The target is a carrier domain-containing protein from Euzebya.

Target sequence: MTGDEIYSLLAPRLQAVLALDALPAPTARFDEDLHADSLDLVEVVEGVEQDLADAGVRVRLPEDELRDLETVRDAAEAFAALTRKEPK

Starting binder sequence: SLDDIFRLIRLYIFVFPENEKDLDEVLRDLDRLKERARDDGGFSVDEILDYVADILLNFIRRNGIRDEREIRKFEKLARRIEKAVRRLAQ

Co-folded model of the target and the binder:
């Protein structure tokens, strides 16, 4: 899957978890722009993992990669890379 | 699955960043709980969540955490774990 396809799953979950008025831009920083804490990020990541599993794509973001995510695009590209390593 | 549930609990504890205490003790207690659950033929979701709550409460008590803000952070952690685990188990 592409980063843009992952963004389509990720952005609505961020909007819901963080109660944002609009979908976050791909360049938005989780800490500085969205004010997401680490628990918010785990909730979003778990949700995207479930969305992908529902589509038949089983991936798990490593916990050390989760800590390194700075922007929405970073998360989207991390998941995209995972889906290319373990295609269904 | 049991592995999926415990992986998720571990993620939440691992990323819980805003305390002055080392949570390695909590992670070790969680690992022991997982082994007990595997050895005893499995725990229900409710049992797992009760034991996790006990682990966190015992950590709070052993470390003399009395500050209301810190306690609320642990309560938030526990609520997030419960929500996530119940959703996964369905």
């Amino acid at each position: 899957m592409t980063g843009d396809e992952i963004y389509s799953l990720l952005a609505p979950r961020l909007q819901a978890v963080l109660a944002l008025d609009a979908l976050p831009a791909p360049t938005a920083r989780f800490d500085e722009d969205l004010h997401a804490d680490s628990l918010d990020l785990v909730e979003v990541v778990e949700g995207v993992e479930q969305d992908l599993a529902d589509a038949g794509v089983r991936v798990r973001l490593p916990e050390d990669e989760l800590r390194d995510l700075e922007t929405v695009r970073d998360a989207a590209e991390a998941f995209a890379a995972l889906t290319r390593k373990e295609p269904k | 699955s049991l592995d999926d549930i415990f992986r998720l609990i571990r993620l939440y504890i691992f990323v819980f960043p805003e305390n002055e205490k080392d949570l390695d003790e909590v992670l070790r207690d969680l690992d022991r709980l997982k082994e007990r659950a595997r050895d005893d033929g499995g725990f229900s979701v409710d049992e797992i969540l009760d034991y996790v709550a006990d682990i966190l409460l015992n950590f709070i008590r052993r470390n003399g955490i009395r500050d209301e803000r810190e306690i609320r952070k642990f309560e938030k952690l526990a609520r997030r774990i419960e929500k996530a685990v119940r959703r996964l188990a369905q």

Nothing here is measured experimentally: all structures and binding effects are computational predictions.

In the starting binder, Asp4 forms a salt bridge with target Arg60, Arg7 pairs with target Glu49, and Arg80 pairs with target Asp40 and Glu43. What is the predicted binding outcome of D4N+R7S+R80I?

Result: A large reduction. The candidate has no reliable docked position, so its contacts are unknown. Each mutation removes a charge that complements the target, probably weakening electrostatic attraction. The starting binder remains the parent sequence, the one on which candidates are built and judged.

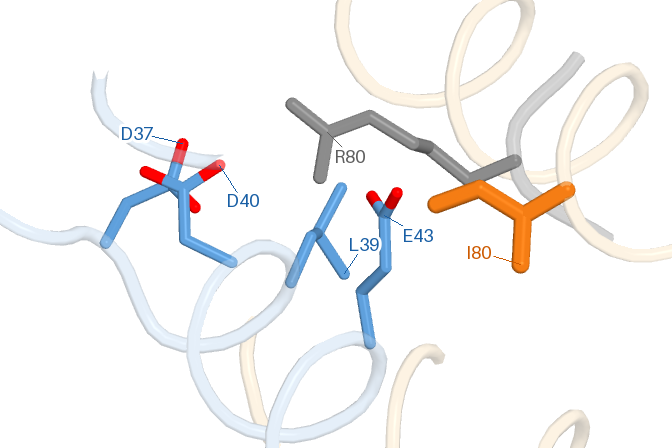
R80I overlaid on the parent's pose near target Leu39, Asp40 and Glu43, with the old side chain gray, the new one orange and target residues blue. Each close-up shows one of several predicted models, with close polar atoms joined by dashes; the text goes by what most predictions agree on, which may be fewer bonds.

On the binder's first helix, Phe14 rests against target Glu63 and Arg67, and Val15 against Ser38, Val42 and Leu66. Is F14N+V15A a predicted upgrade or downgrade for binding?

Result: A steep downgrade, with no dependable pose. Both replacements are smaller and likely bury less nonpolar surface.

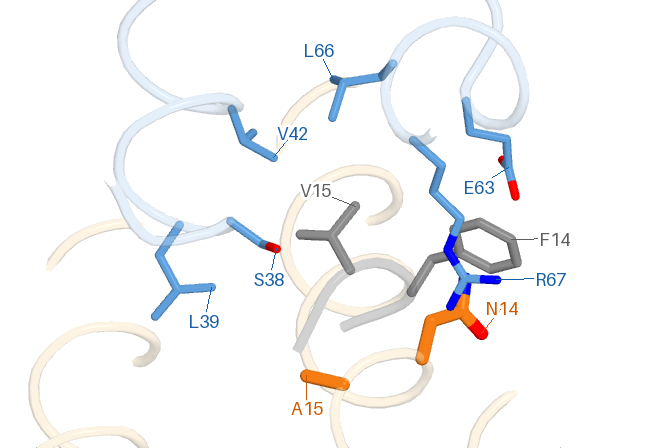
F14N+V15A overlaid on the parent's pose near target Val42, Leu66 and Arg67.

Besides its salt bridges, binder Arg80 lies against target Leu39 and hydrogen-bonds to its backbone, while binder Leu88 grazes target Gln50. Is R80G+L88S expected to gain or lose affinity?

Result: It loses much of its predicted affinity, and its placement is uncertain. Glycine cannot replace arginine's side-chain interactions, and both mutations may destabilize the fourth helix.

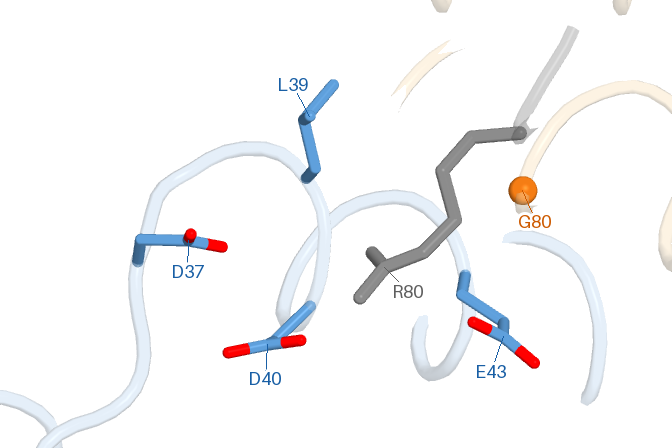
R80G near target Leu39, Asp40 and Glu43.

Binder Tyr12 covers target Leu39 and Val42, and binder Leu77 just brushes Leu39. What does Y12H+L77M do to predicted binding?

Result: It reduces it, leaving no trustworthy pose. The smaller, more polar histidine may suit this hydrophobic patch poorly, though Met77 could also contribute.

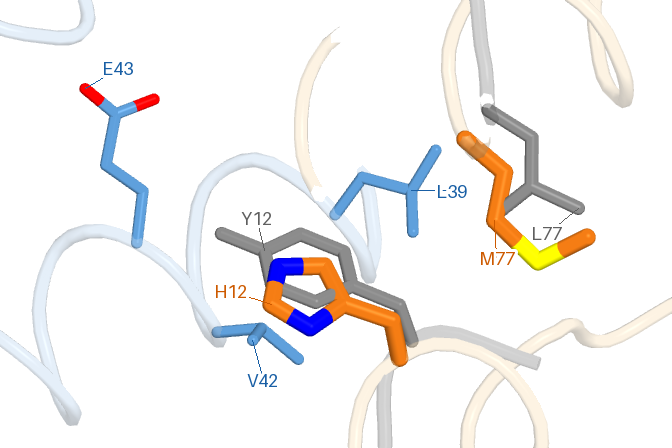
Y12H+L77M near target Leu39 and Val42.

Y12L+K83G changes that same tyrosine along with binder Lys83, which forms a salt bridge with target Glu43. Is this a predicted upgrade or downgrade?

Result: A major downgrade, without a settled binding mode. Leucine is hydrophobic but lacks the ring's broad face, and glycine may loosen the helix as well as removing the charge.

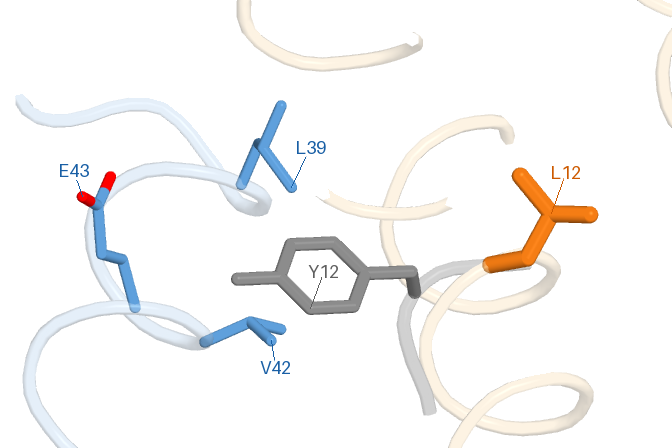
Y12L near target Leu39 and Val42.

Binder Tyr12, Phe14 and Lys83 meet target Leu39 and Val42, Glu63 and Arg67, and Glu43, respectively. Does Y12K+F14R+K83A gain or lose predicted affinity?

Result: It loses heavily, and no reliable complex emerges. Lysine would put a charge on a nonpolar patch, while the new arginine might repel target Arg67.

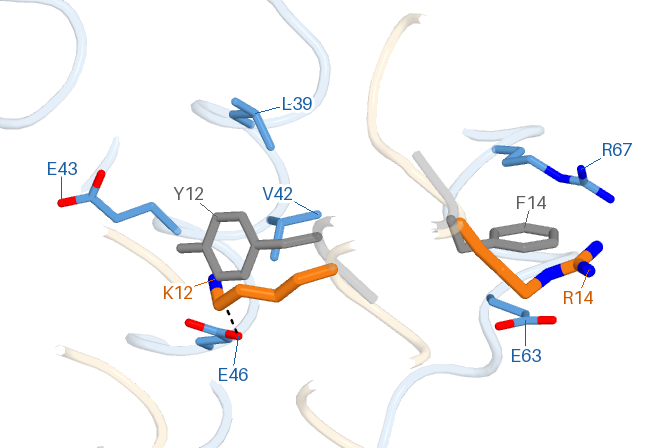
Y12K+F14R near target Leu39, Val42, Glu63 and Arg67.

Binder Leu11 nestles against target Val42 and Glu63, beside Tyr12 on the hydrophobic patch; binder Leu77 only skims target Leu39. What outcome is predicted for L11F+Y12V+L77I?

Result: A large reduction in binding, with docking unresolved. All three positions stay hydrophobic, which suggests that shape matters as well as chemistry.

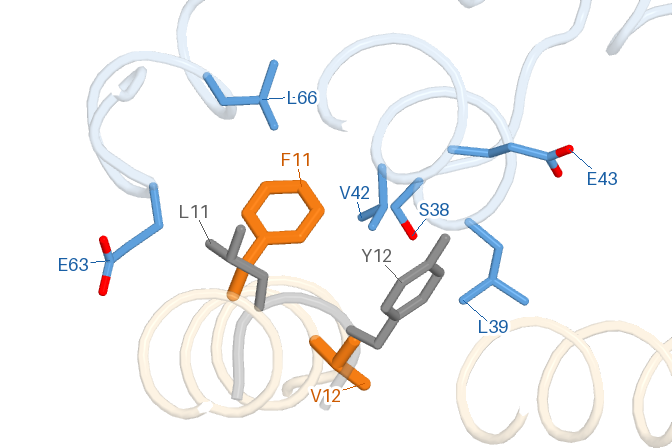
L11F+Y12V near target Leu39, Val42 and Glu63.

L11V+P17K+L77Y alters the same Leu11, plus binder Pro17, a loop residue grazing target Ser38, and Leu77 at the fringe of target Leu39. Is it an upgrade or a downgrade in modelled binding?

Result: A severe downgrade, lacking a credible pose. Valine may be too short to fill leucine's place, although the other mutations cloud that reading.

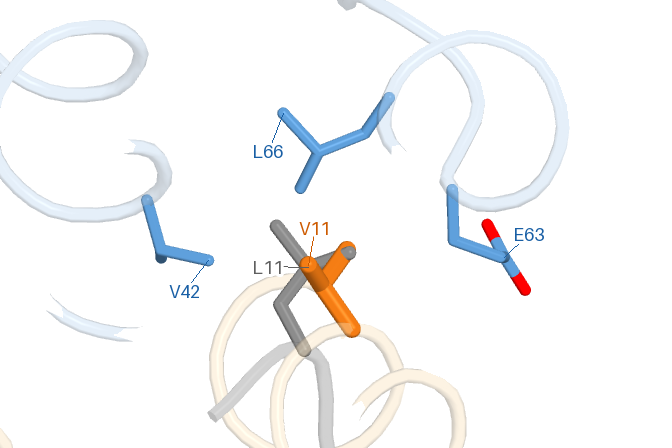
L11V near target Val42, Glu63 and Leu66.

Binder Tyr12 and Arg80 both lean on target Leu39, and Pro17 lightly touches target Ser38. Is Y12F+P17Y+R80H predicted to gain or lose affinity?

Result: It loses affinity, and its pose is doubtful. Phenylalanine keeps the ring, but short, mostly neutral histidine is unlikely to reproduce arginine's salt bridges. The individual effects cannot be separated.

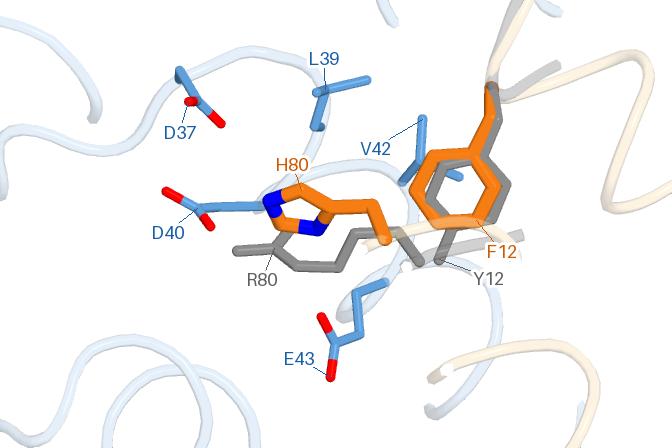
Y12F+R80H near target Leu39, Asp40, Val42 and Glu43.

Binder Asp54, in the third helix, and Glu68, in the fourth, make no lasting target contact, whereas Lys83 pairs with target Glu43. What is the predicted binding outcome of D54R+E68P+K83E?

Result: A large reduction, with no dependable placement. Reversing the charge at 83 forfeits a salt bridge, but Arg54 or Pro68 could instead be disturbing the binder's fold.

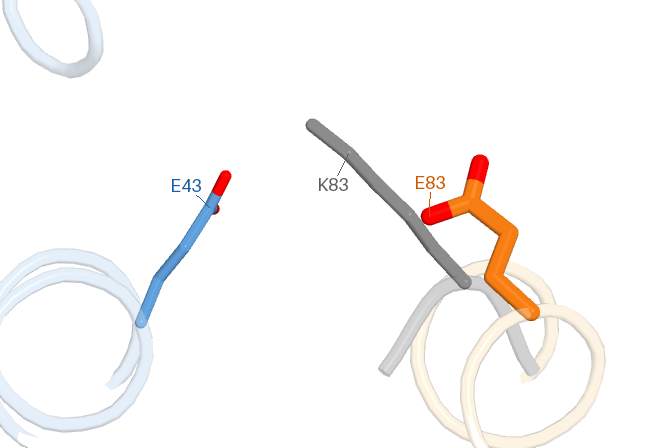
K83E overlaid on the parent's pose near target Glu43.

Binder Asp4 pairs with target Arg60, while Phe14 and Val15 cover the area around target Arg67, Val42 and Leu66. Is D4E+F14M+V15S a predicted upgrade or downgrade?

Result: A sharp downgrade, and the docking is unclear. Glutamate preserves the charge, so the lost ring and the polar serine on a hydrophobic surface are likelier causes.

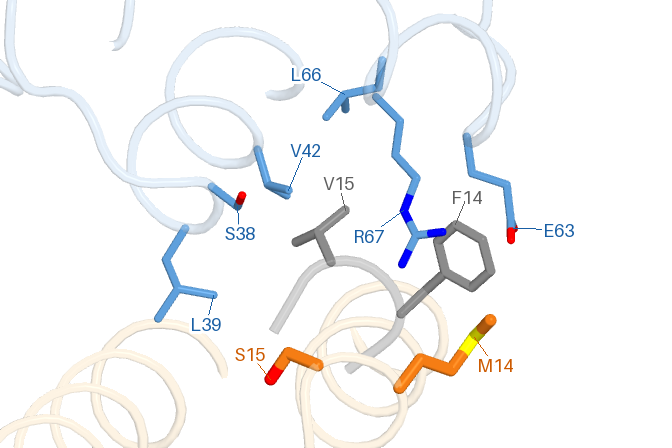
F14M+V15S overlaid on the parent's pose near target Val42, Leu66 and Arg67.

Binder Arg10 forms a salt bridge with target Glu63, which Phe14 also touches; binder Leu77 skirts target Leu39. Should R10I+F14A+L77K be expected to gain or lose affinity?

Result: It loses a great deal in the prediction and finds no convincing pose. Removing both the charge and the ring probably leaves target Glu63 poorly matched.

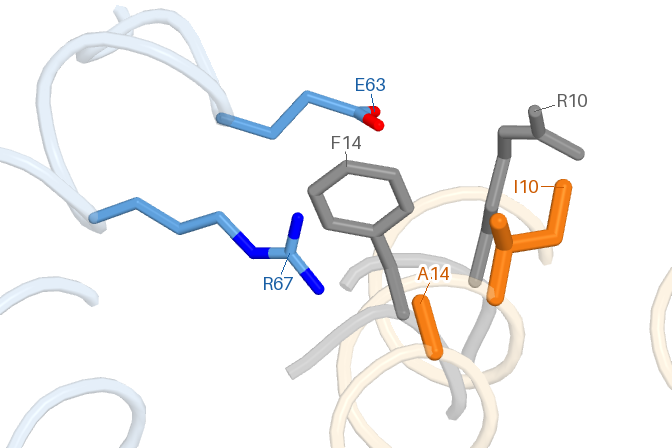
R10I+F14A near target Glu63 and Arg67.

Binder Lys76 pairs with target Asp37 and lies along Leu39, while binder Leu11 meets target Val42 and Glu63, and Lys83 meets Glu43. How does L11Y+K76R+K83M affect predicted binding?

Result: It reduces it greatly, with no reliable arrangement. Arginine retains the charge at 76, whereas tyrosine may be too bulky for leucine's site. Met83 also gives up a salt bridge.

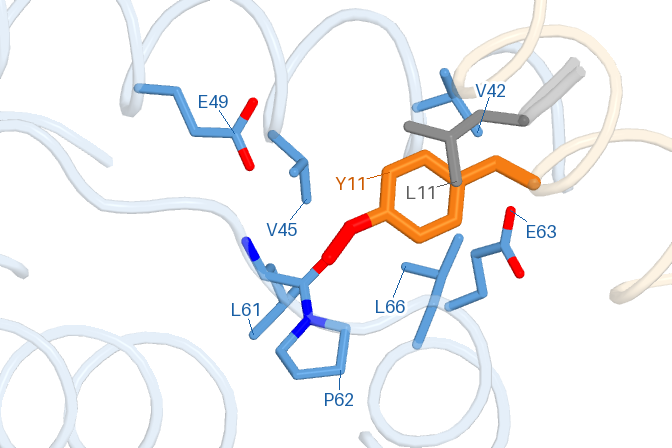
L11Y near target Val42, Glu63 and Leu66.

Binder Tyr51, in the third helix, and Ile71, in the fourth, have no steady contact with the target; Lys83 pairs with target Glu43. Is Y51G+I71L+K83E a predicted upgrade or downgrade?

Result: An upgrade, and this candidate becomes the parent sequence. None of the new residues holds a target contact, so the interface does not explain the gain. The Lys83 salt bridge appears dispensable here, and the earlier loss involving K83E may owe more to its accompanying mutations.

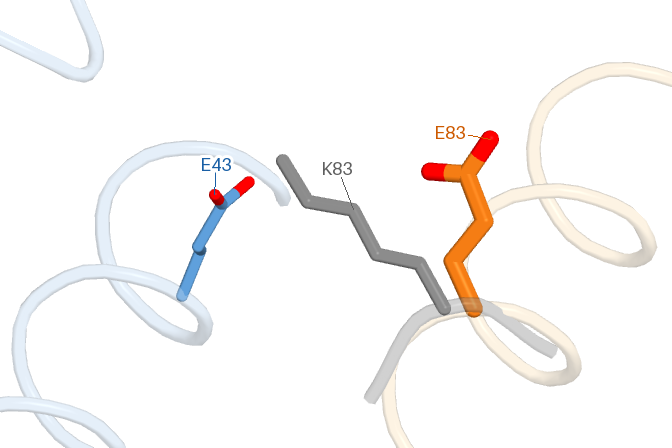
K83E near target Glu43.

The binder's own Asp40, in its second helix, and its loop residues Phe43 and Arg66 all lack persistent target contacts. Does D40R+F43M+R66T gain or lose predicted affinity?

Result: Neither; predicted affinity is about the same, and the parent sequence is kept. The replacements also make no steady contact, which may be why they are tolerated.

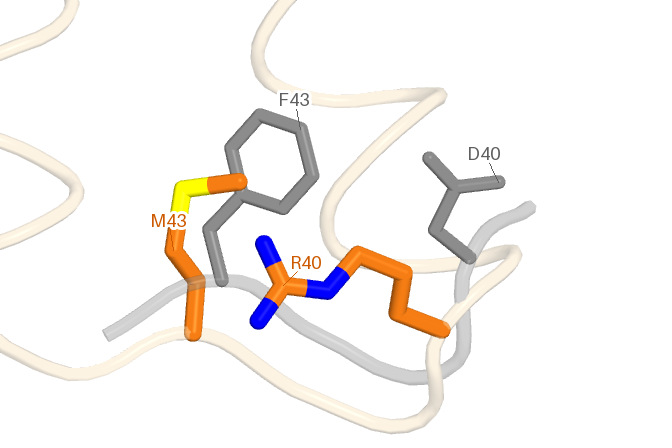
D40R+F43M, with no target residue close enough to be drawn.

Binder Leu11 sits against target Val42 and Glu63, and Leu23, in the second helix, barely reaches target Arg67. What is the predicted binding outcome of L11F+L23W?

Result: A large reduction, with no trustworthy pose. Both residues grow and may crowd their surroundings. Every candidate replacing Leu11, with something larger or smaller, has fared badly, suggesting a close fit there.

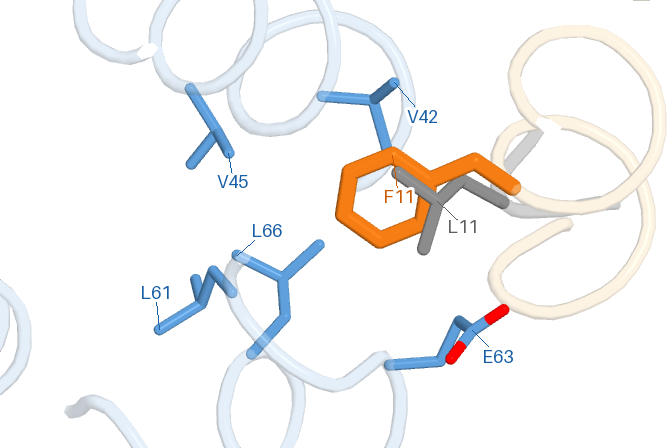
L11F near target Val42, Glu63 and Leu66.

Binder Tyr12 covers target Leu39 and Val42. In this parent sequence, Phe14 rests on target Glu63 and Arg67 and also makes a backbone hydrogen bond to Arg67. Is Y12K+F14Y a predicted upgrade or downgrade?

Result: A big downgrade, with the complex left uncertain. F14Y keeps its ring, so lysine on the hydrophobic patch is the likelier cause, though the added hydroxyl is not tested alone.

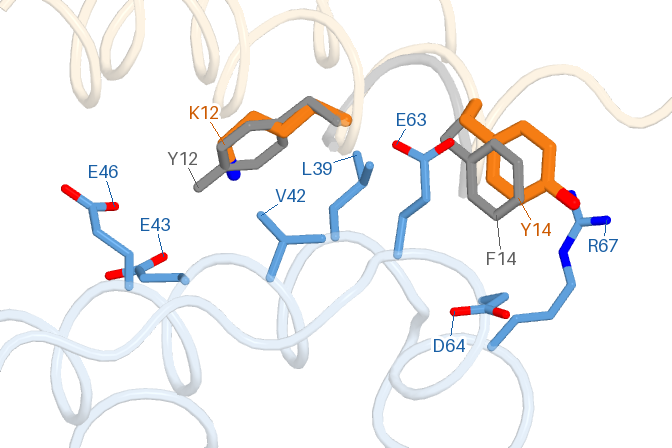
Y12K+F14Y overlaid on the parent's pose near target Leu39, Val42 and Arg67.

Binder Arg7 pairs with target Glu49, hydrogen-bonds to the Leu61 backbone and lies against Arg60 despite their like charges; binder Leu8 contacts target Glu46. Is R7Y+L8V expected to gain or lose affinity?

Result: It suffers a large predicted loss and has no settled pose. Any relief of repulsion from target Arg60 is probably outweighed by losing arginine's polar interactions and shortening residue 8.

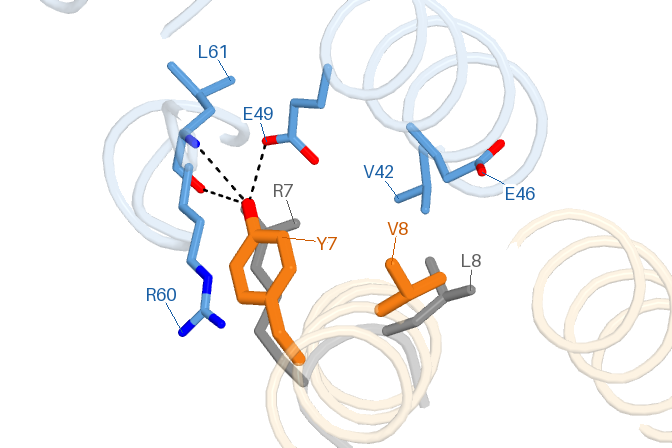
R7Y+L8V near target Glu46, Glu49, Arg60 and Leu61.

Binder Pro17 grazes target Ser38 from its loop, and binder Asp40 has no stable target contact. What is the predicted binding outcome of P17F+D40R?

Result: A large improvement, making this the parent sequence. Neither new residue steadily touches the target, so direct contacts offer no explanation. D40R also appeared in a candidate with little net effect, which hints at P17F, perhaps through a changed loop shape, but neither mutation is isolated.

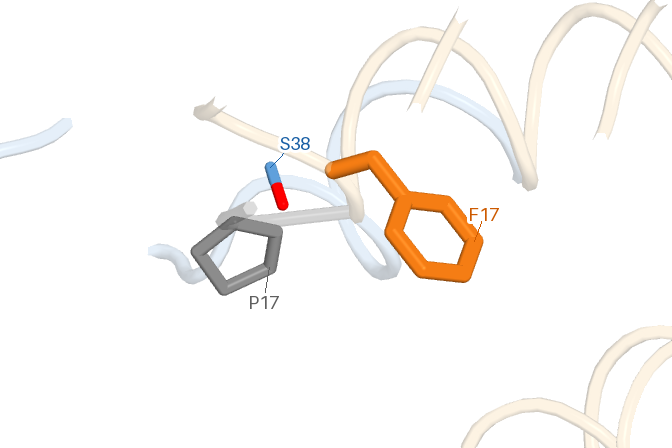
P17F near target Ser38.

The best design overall carries P17F+D40R+Y51G+I71L+K83E. Its predicted binding is far better than the starting binder's, and its interface is modelled with confidence.

Final binder sequence: SLDDIFRLIRLYIFVFFENEKDLDEVLRDLDRLKERARDRGGFSVDEILDGVADILLNFIRRNGIRDERELRKFEKLARRIEEAVRRLAQ

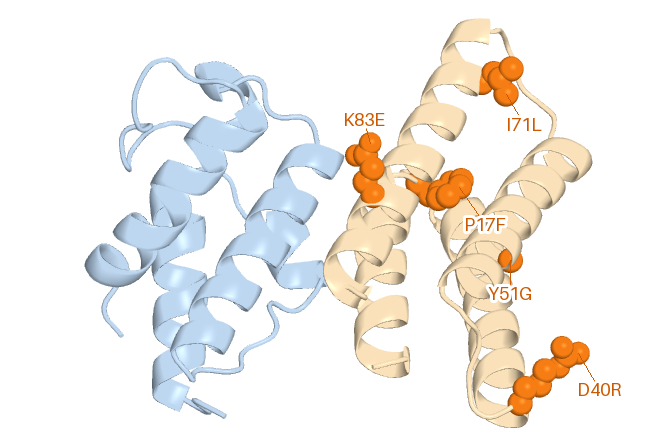
The final complex, with the target pale blue, the binder pale orange and side chains that differ from the start as orange spheres.

The predictions favor a binder whose first helix supplies closely fitted, largely nonpolar side chains: Leu11, Tyr12 and Val15 around target Val42, extending to Leu39 and Leu66, with Leu8 against target Glu46 and the Phe14 ring against Glu63, Asp64 and Arg67.

Around these, they favor complementary charges. Binder Asp4 pairs with target Arg58 and Arg60, Arg7 with Glu49, and Arg10 with Glu63. On the fourth helix, binder Lys76 pairs with target Asp37 and Arg80 with Asp40 and Glu43, both also lying against Leu39. Binder Arg87 now rests on target Glu43 instead of pairing with Glu46, and position 83 need not be positive.

The models argue against resizing Leu11, shrinking or charging the rings at 12 and 14, making Val15 smaller or polar, and removing the arginines at 7, 10 and 80, although each warning rests on combined mutations. The predicted gains come from keeping those residues and changing positions at or beyond the edge of the interface.